User: What surface does this nanobody cover on its target, a carrier domain-containing protein from Hyphomicrobiales?

Target: MQQAEVQQAGASTGAAVEAGVADVVRRIAAQHDVRTEIGPNDSLVDCGMTSMAMVDLMLAIEAAFDVTIPQRELTPTNFQSIASLSALVARL

Starting binder: QVQLQESGGGLVQPGGSLRLSCAASGTIVSDDDLGWYRQAPGKERELVASIETDGTIDYAESVEGRFTISRDNVKNTLYLQMNSLKPEDTAMYYCRDFDKWSWGQGTQVTVSS

Computed backbone of the complex, before any changes:
């Protein structure tokens, strides 16, 4: 597996957040024996993320971004993909 | 509609014990992965204990050996037995059903000398 240099066309805060979220998602996926080749719009449930993996993911996101996700935002919709989770993090 | 109601919190001295209860309706506790979270003001949320449908139990390192998670399928209730309580255990404790993305309202535990 080749570690590729990050290529960002017109990089912004949103792109940095998505890269950070993707890193966390892939780390949690690896810990739960889920494949780490996960695209931004791939359904995390369809990739094999279990309810316990989603718990770990929520905690890891809060730690990585130093945020507390309000209870009403802890929803399957917001945790559906790297993209949806990134949008949540960006507006916290 | 899933409802989770925590009770059993209160004020206790260091070294004391409390038993938290989480009465569930609209779901069956034996069917879901469940757990207890806690959060103190200004601190990150912490998963304290979890119990999976197959009986697998996990604890945060900070509470291992002192807390015991269990459930009563007849009463449809999740429990957290907390022994040897310390001031750092002071927090709002929440019951959560991980499969239903549901939380209770929380019960306050305060450990102070």
């Amino acid at each position: 597996m080749q570690q590729a240099e990050v290529q960002q066309a017109g990089a912004s805060t949103g792109a940095a957040v998505e890269a950070g979220v993707a890193d966390v998602v892939r780390r949690i996926a690896a810990q739960h024996d889920v494949r780490t080749e996960i695209g931004p719009n791939d359904s995390l449930v369809d990739c094999g993320m279990t309810s316990m993996a989603m718990v770990d993911l929520m905690l890891a996101i809060e730690a990585a971004f130093d945020v507390t996700i309000p209870q009403r935002e802890l929803t399957p919709t917001n945790f559906q993909s790297i993209a949806s989770l990134s949008a949540l993090v960006a507006r916290l | 509609q899933v409802q989770l109601q925590e009770s059993g919190g209160g004020l206790v001295q260091p070294g004391g014990s409390l038993r938290l209860s989480c009465a569930a309706s609209g779901t069956i506790v034996s069917d879901d992965d469940l757990g207890w979270y806690r959060q103190a003001p200004g601190k990150e949320r912490e998963l304290v204990a979890s119990i999976e449908t197959d009986g697998t139990i996990d604890y945060a390192e900070s509470v291992e050996g002192r807390f015991t998670i269990s459930r009563d399928n007849v009463k449809n209730t999740l429990y957290l037995q907390m022994n040897s309580l310390k001031p750092e255990d002071t927090a709002m404790y929440y019951c959560r059903d991980f499969d239903k993305w549901s939380w209770g309202q929380g019960t306050q535990v305060t450990v102070s000398s």

Model: A largely hydrophobic one. Binder F98, in CDR3, lies against target M52 and V55, while binder W101 spans target M54, L74, T75, P76 and F79. Framework residues reach target M58 and Q71. Numbering is sequential along each chain, without an antibody scheme. All structures and binding effects here are model predictions, so experiments could show otherwise.

User: Would F98->Y with W101->L in the binder disrupt binding?

Model: Yes, predicted binding is severely disrupted. Both CDR3 rings change together, and no reliable pose remains to show which matters.

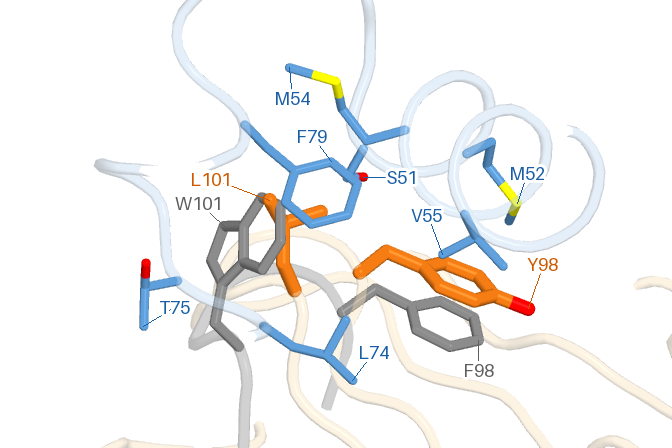
F98->Y and W101->L near target M52, V55 and F79, with old side chains gray, new ones orange and target residues blue. Here and below, any dashes link polar atoms that lie close in one sampled model; a bond that most other predictions lack is treated as absent in the text.

User: What happens with F98->Y alone?

Model: Predicted binding deteriorates sharply, with no dependable pose. In this background, the added hydroxyl may be hard to accommodate beside target M52 and V55.

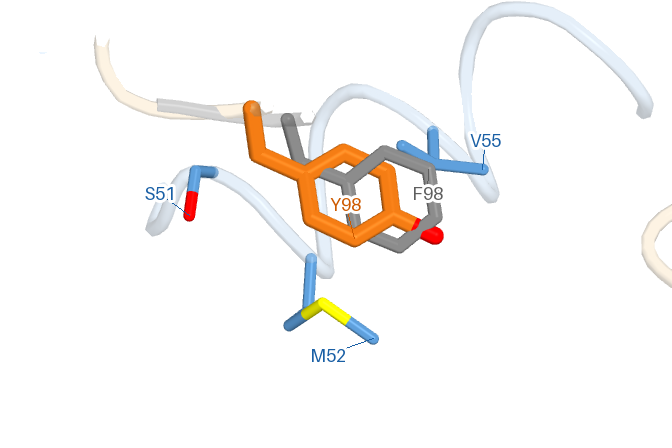
F98->Y beside target S51, M52 and V55.

User: Is binding lower or higher after R96->L with W101->P?

Model: Much lower, in the prediction, and the pose is uncertain. Binder R96 only grazes target M58 and L74. Proline removes the broad W101 ring and constrains CDR3, a plausible but unisolated cause.

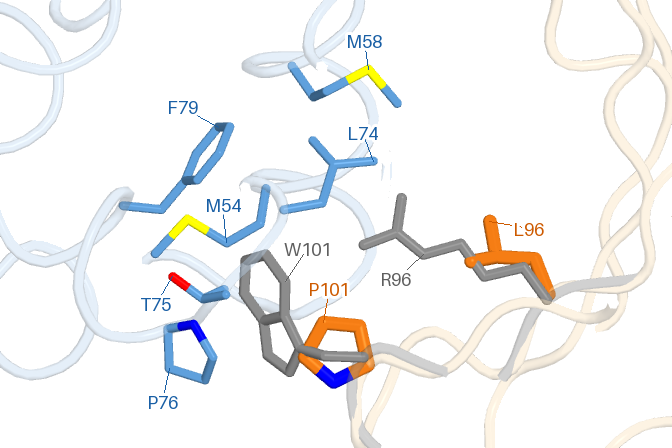
R96->L and W101->P, overlaid on the earlier pose, near target M58, L74 and F79.

User: I need something at least as good as the incumbent, the best design so far. Does S50->Y qualify?

Model: No, it is predicted to fall short, without a settled pose. This CDR2 serine just brushes target M52, where tyrosine may be too bulky.

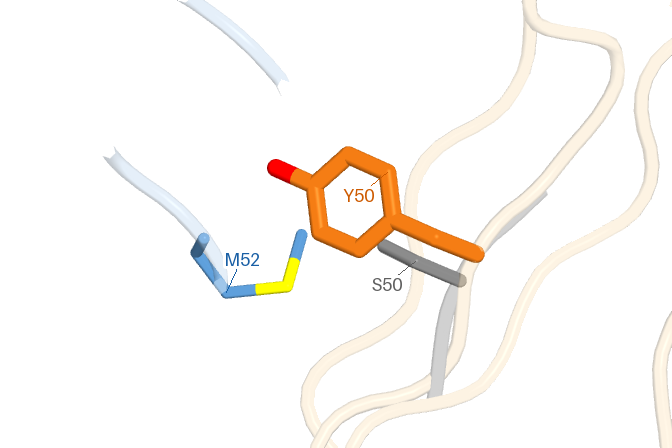
S50->Y beside target M52.

User: Report the expected outcome of W101->L alone.

Model: Likely greatly impaired, with no trustworthy pose. Leucine is hydrophobic too, but presumably cannot cover the patch from target M54 to F79 as a flat ring does.

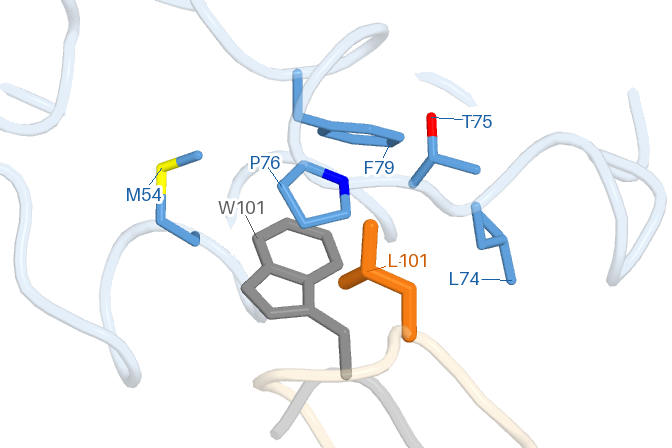
W101->L facing target M54, L74, T75, P76 and F79.

User: Would F98->L with D99->T disrupt binding?

Model: Yes, predicted binding weakens, and the pose is unresolved. The variant replaces both the ring on target M52 and V55 and an aspartate hydrogen-bonded to target S51. Either could matter.

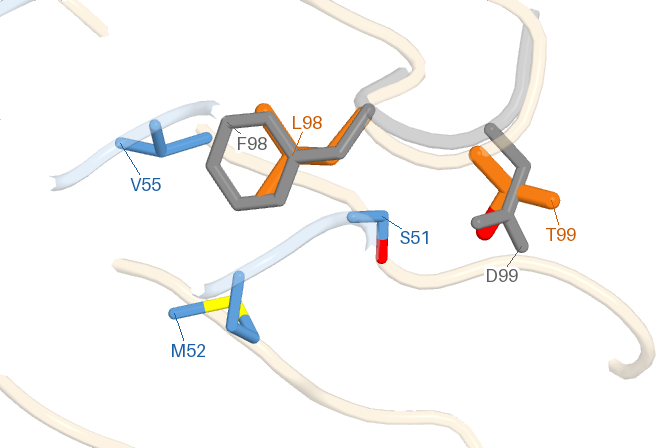
F98->L and D99->T near target S51, M52 and V55.

User: What happens when the binder carries E52->D and W101->Y?

Model: Modelled binding deteriorates badly, leaving no credible pose. Binder E52, in CDR2, rests against target M52. Both replacements keep their chemical class but are smaller, and their effects cannot be separated.

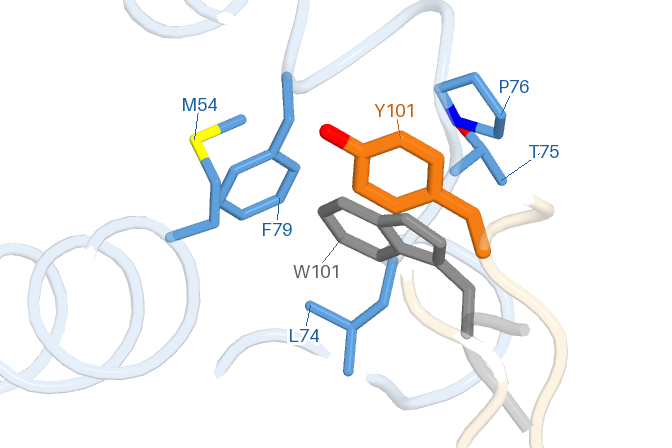
W101->Y facing target M54, L74, T75, P76 and F79.

User: Is binding lower or higher after R96->H?

Model: Predicted binding is much higher, and this variant becomes the incumbent. Where arginine skims target M58 and L74, histidine settles against target V55. A compact, mostly neutral ring probably suits this greasy surface better than a long cation.

The pose shifts too. Binder R45 gains contact with target L59, binder F98 with target S51, and binder W103 with target V55. Binder E44 leaves the like charge of target D66. The gain comes despite losing binder D33's hydrogen bond to target S51 and binder R45's salt bridge to target E62.

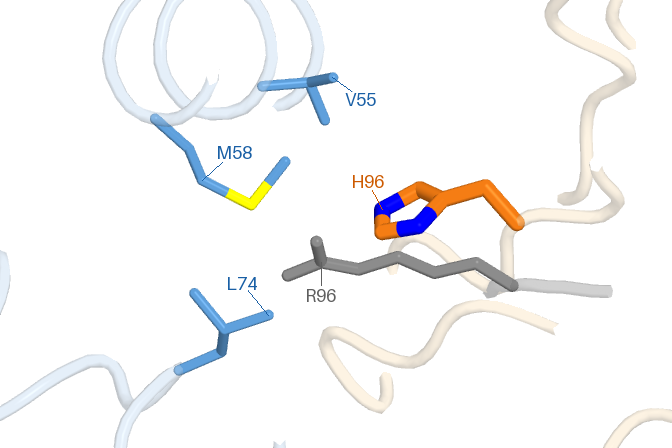
R96->H near target V55, M58 and L74.

User: Does W101->V at least match the new incumbent?

Model: No, it is predicted to fall far short, with no reliable pose. Valine is probably too small to replace the ring over target L74, P76 and F79.

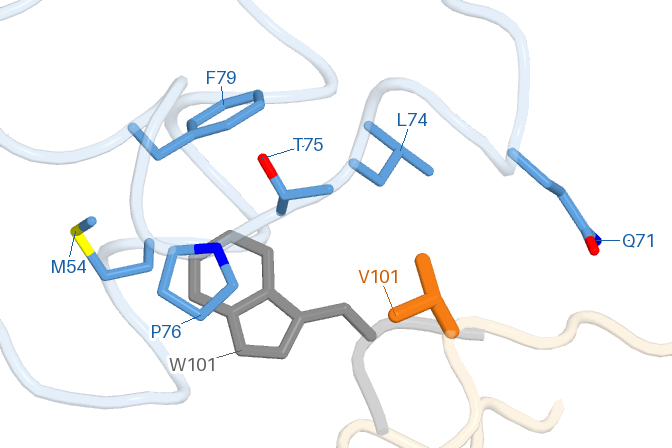
W101->V near target M54, Q71, L74 and F79.

User: Report the expected outcome of I28->T with K100->P.

Model: Likely severely impaired, with the pose in doubt. Neither original residue, in CDR1 and CDR3 respectively, steadily touches the target, so contacts offer no explanation. Proline might distort the loop carrying binder W101.

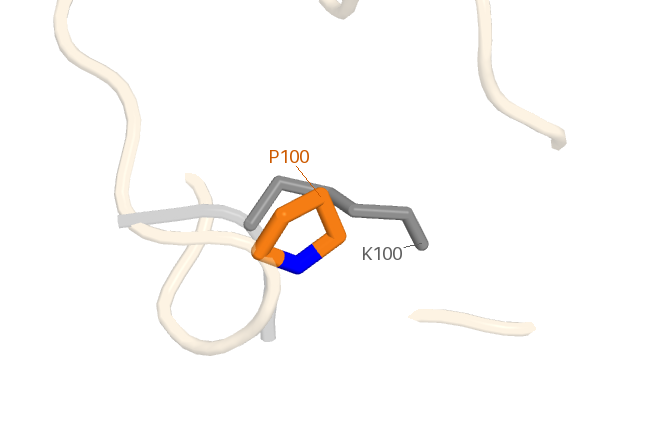
K100->P overlaid on the earlier pose, with no target residue close enough to draw.

User: Would S50->I disrupt binding?

Model: No, predicted binding looks undisturbed. Isoleucine turns serine's glancing touch on target M52 into fuller contact, but without clear benefit, so the incumbent stays.

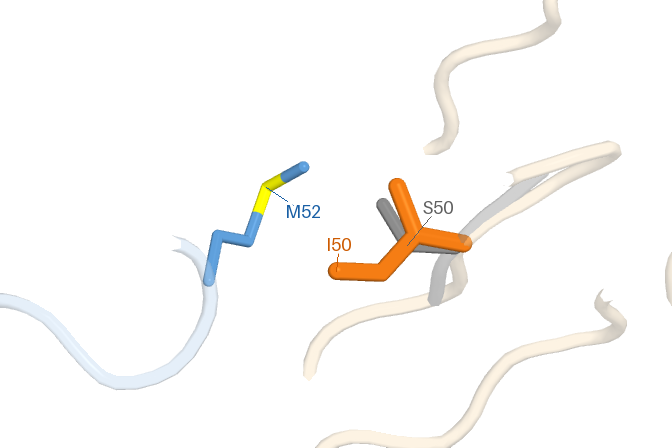
S50->I beside target M52.

User: What happens with F98->L alone?

Model: Predicted binding deteriorates sharply. Leucine still reaches target S51, M52 and V55, so the partners alone do not explain it. A flat ring may fit them more closely than a branched chain.

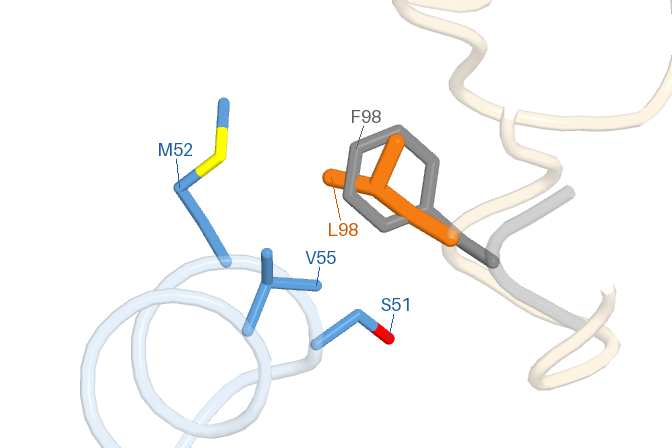
F98->L against target S51, M52 and V55.

User: Is binding lower or higher after W101->Y alone?

Model: Neither; it is predicted to be essentially the same, and the incumbent stays. Tyrosine loses target M54 but keeps L74, T75, P76 and F79, suggesting that a smaller ring suffices. Its earlier poor showing comes with E52->D and without H96.

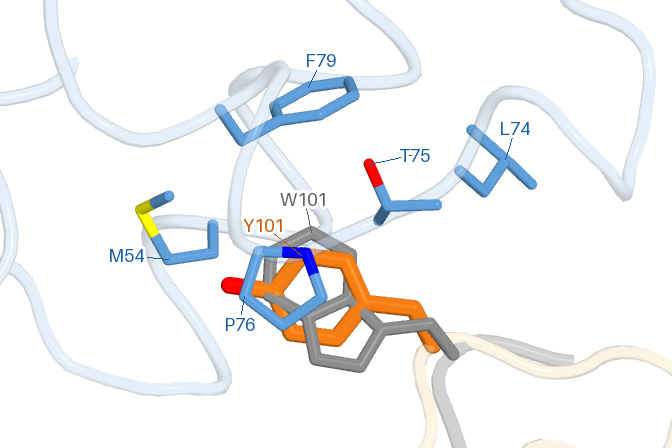
W101->Y against target M54, L74, T75, P76 and F79.

User: Does F98->Y with S102->R at least match the incumbent?

Model: Yes, it is predicted to surpass it, and both substitutions carry forward alongside H96. Tyrosine keeps target S51, M52 and V55, while arginine, like serine, only grazes target Q71. In the framework, binder Y37 gains target L59 and binder E44 gains target A63.

Neither substitution can take sole credit. Since F98->Y fares badly in the starting binder, its effect apparently depends on H96, R102 or both.

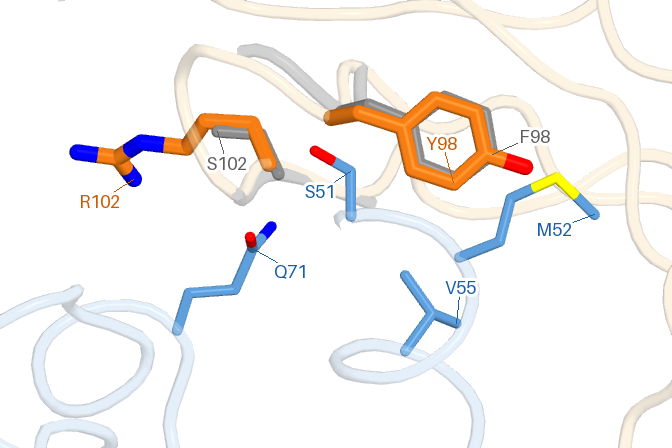
F98->Y and S102->R near target S51, M52, V55 and Q71.

User: Report the expected outcome of D58->S with Y98->E.

Model: Likely greatly impaired, with no dependable pose. Binder D58, in CDR2, has no steady target contact. Suspicion therefore falls on glutamate, which would replace a ring with a charge beside hydrophobic target M52 and V55.

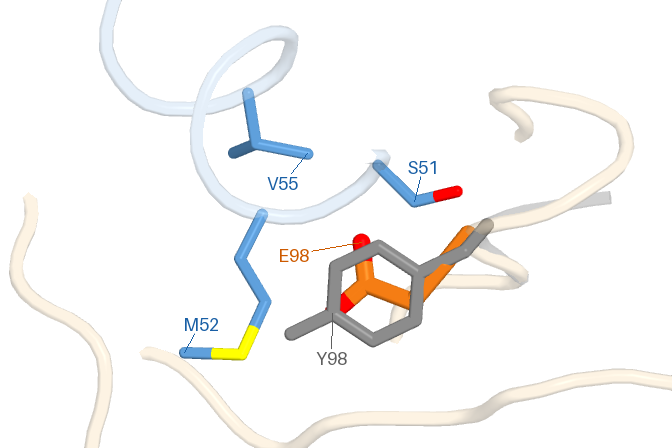
Y98->E, overlaid on the earlier pose, near target S51, M52 and V55.

User: Would S50->L with R102->D disrupt binding?

Model: Yes, severely, according to the prediction. Leucine meets target M52 more fully than serine, and aspartate, like arginine, just brushes target Q71. These contacts do not explain the loss. The charge reversal might, but it is not tested alone.

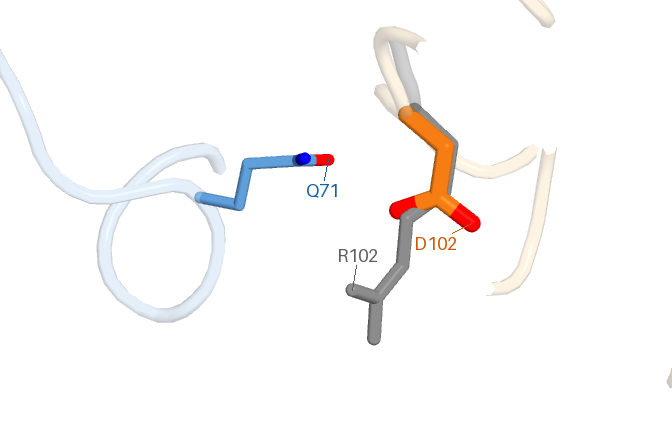
R102->D near target Q71.

User: What happens with Y98->E and R102->Y?

Model: Predicted binding deteriorates greatly. Glutamate hydrogen-bonds to target S51 but gives up M52 and V55, while tyrosine reaches target P76 instead of Q71. The pose shifts, and the framework trades contacts, losing target A63 and gaining a hydrogen bond from binder R45 to target Q71. The new polar bonds seemingly cannot repay the lost hydrophobic cover.

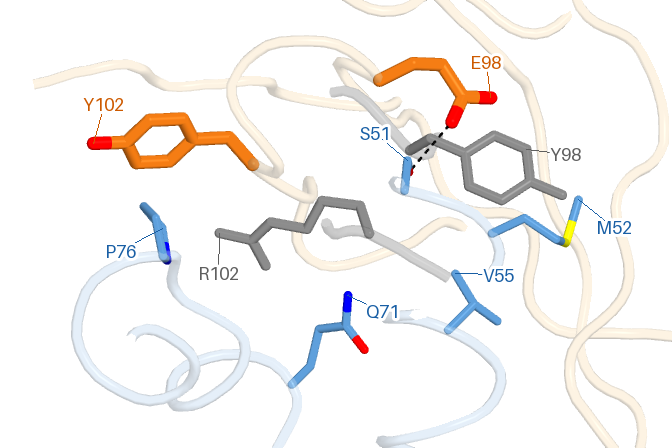
Y98->E and R102->Y near target S51, M52, V55, Q71 and P76.

User: Is binding lower or higher after S50->E with Y98->L?

Model: Much lower, as modelled. Leucine keeps target S51 and V55 but loses M52, which binder E50 and L47 now touch. Losing the ring is a plausible cause, given F98->L, though a charge beside methionine may contribute.

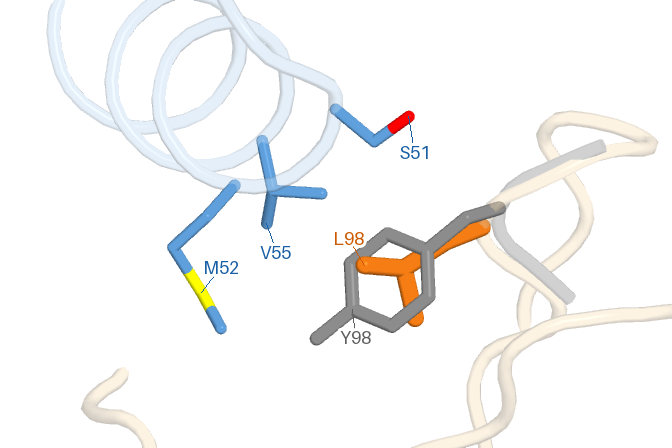
Y98->L near target S51, M52 and V55.

User: Does H96->R with K100->N at least match the incumbent?

Model: No, it is predicted to fall far short. Histidine's close contact with target V55 gives way to arginine skimming V55 and M58. Binder position 100 has no steady contact either way, so undoing R96->H is the likelier cause.

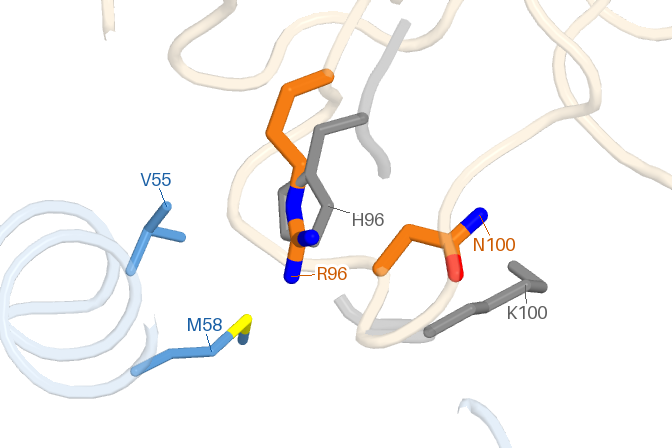
H96->R and K100->N near target V55 and M58.

User: Which design is best overall, and what does this target want?

Model: The incumbent carrying R96->H, F98->Y and S102->R, which has a confidently modelled interface and is predicted to bind far better than the start.

Final binder: QVQLQESGGGLVQPGGSLRLSCAASGTIVSDDDLGWYRQAPGKERELVASIETDGTIDYAESVEGRFTISRDNVKNTLYLQMNSLKPEDTAMYYCHDYDKWRWGQGTQVTVSS

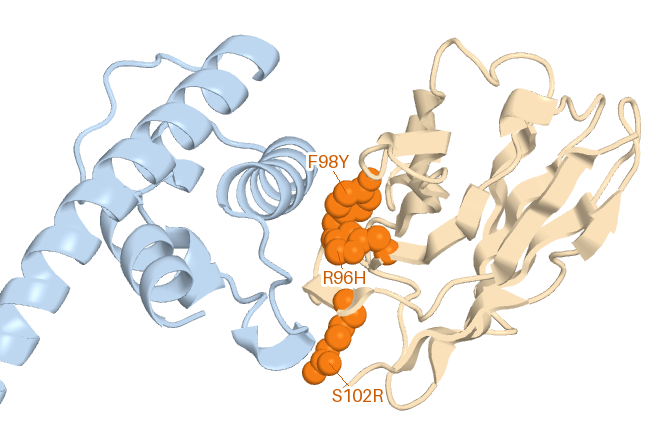
The final complex, with the target pale blue, the binder pale orange and changed side chains as orange spheres.

The predictions favor three rings in the binder's CDR3: histidine at 96 against target V55, an aromatic at 98 over target S51, M52 and V55, and a broad aromatic at 101 over target L74, T75, P76 and F79. Tryptophan at 101 also reaches target M54, though tyrosine matches it in the H96 background. Tyrosine at 98 is favored only in the company of H96 and R102.

The framework completes the cover, with binder Y37 and R45 on target L59, binder E44 on target A63, and binder W103 on target V55 and M58, its backbone hydrogen-bonded to target Q71.

The predictions disfavor arginine at binder position 96, leucine at 98, leucine or valine at 101, and tyrosine at 50 in the starting binder. Glutamate at 98, proline at 100 or 101 and aspartate at 102 also fare poorly, though only paired substitutions test them. Overall, they favor close-fitting rings on this hydrophobic surface over added polar bonds.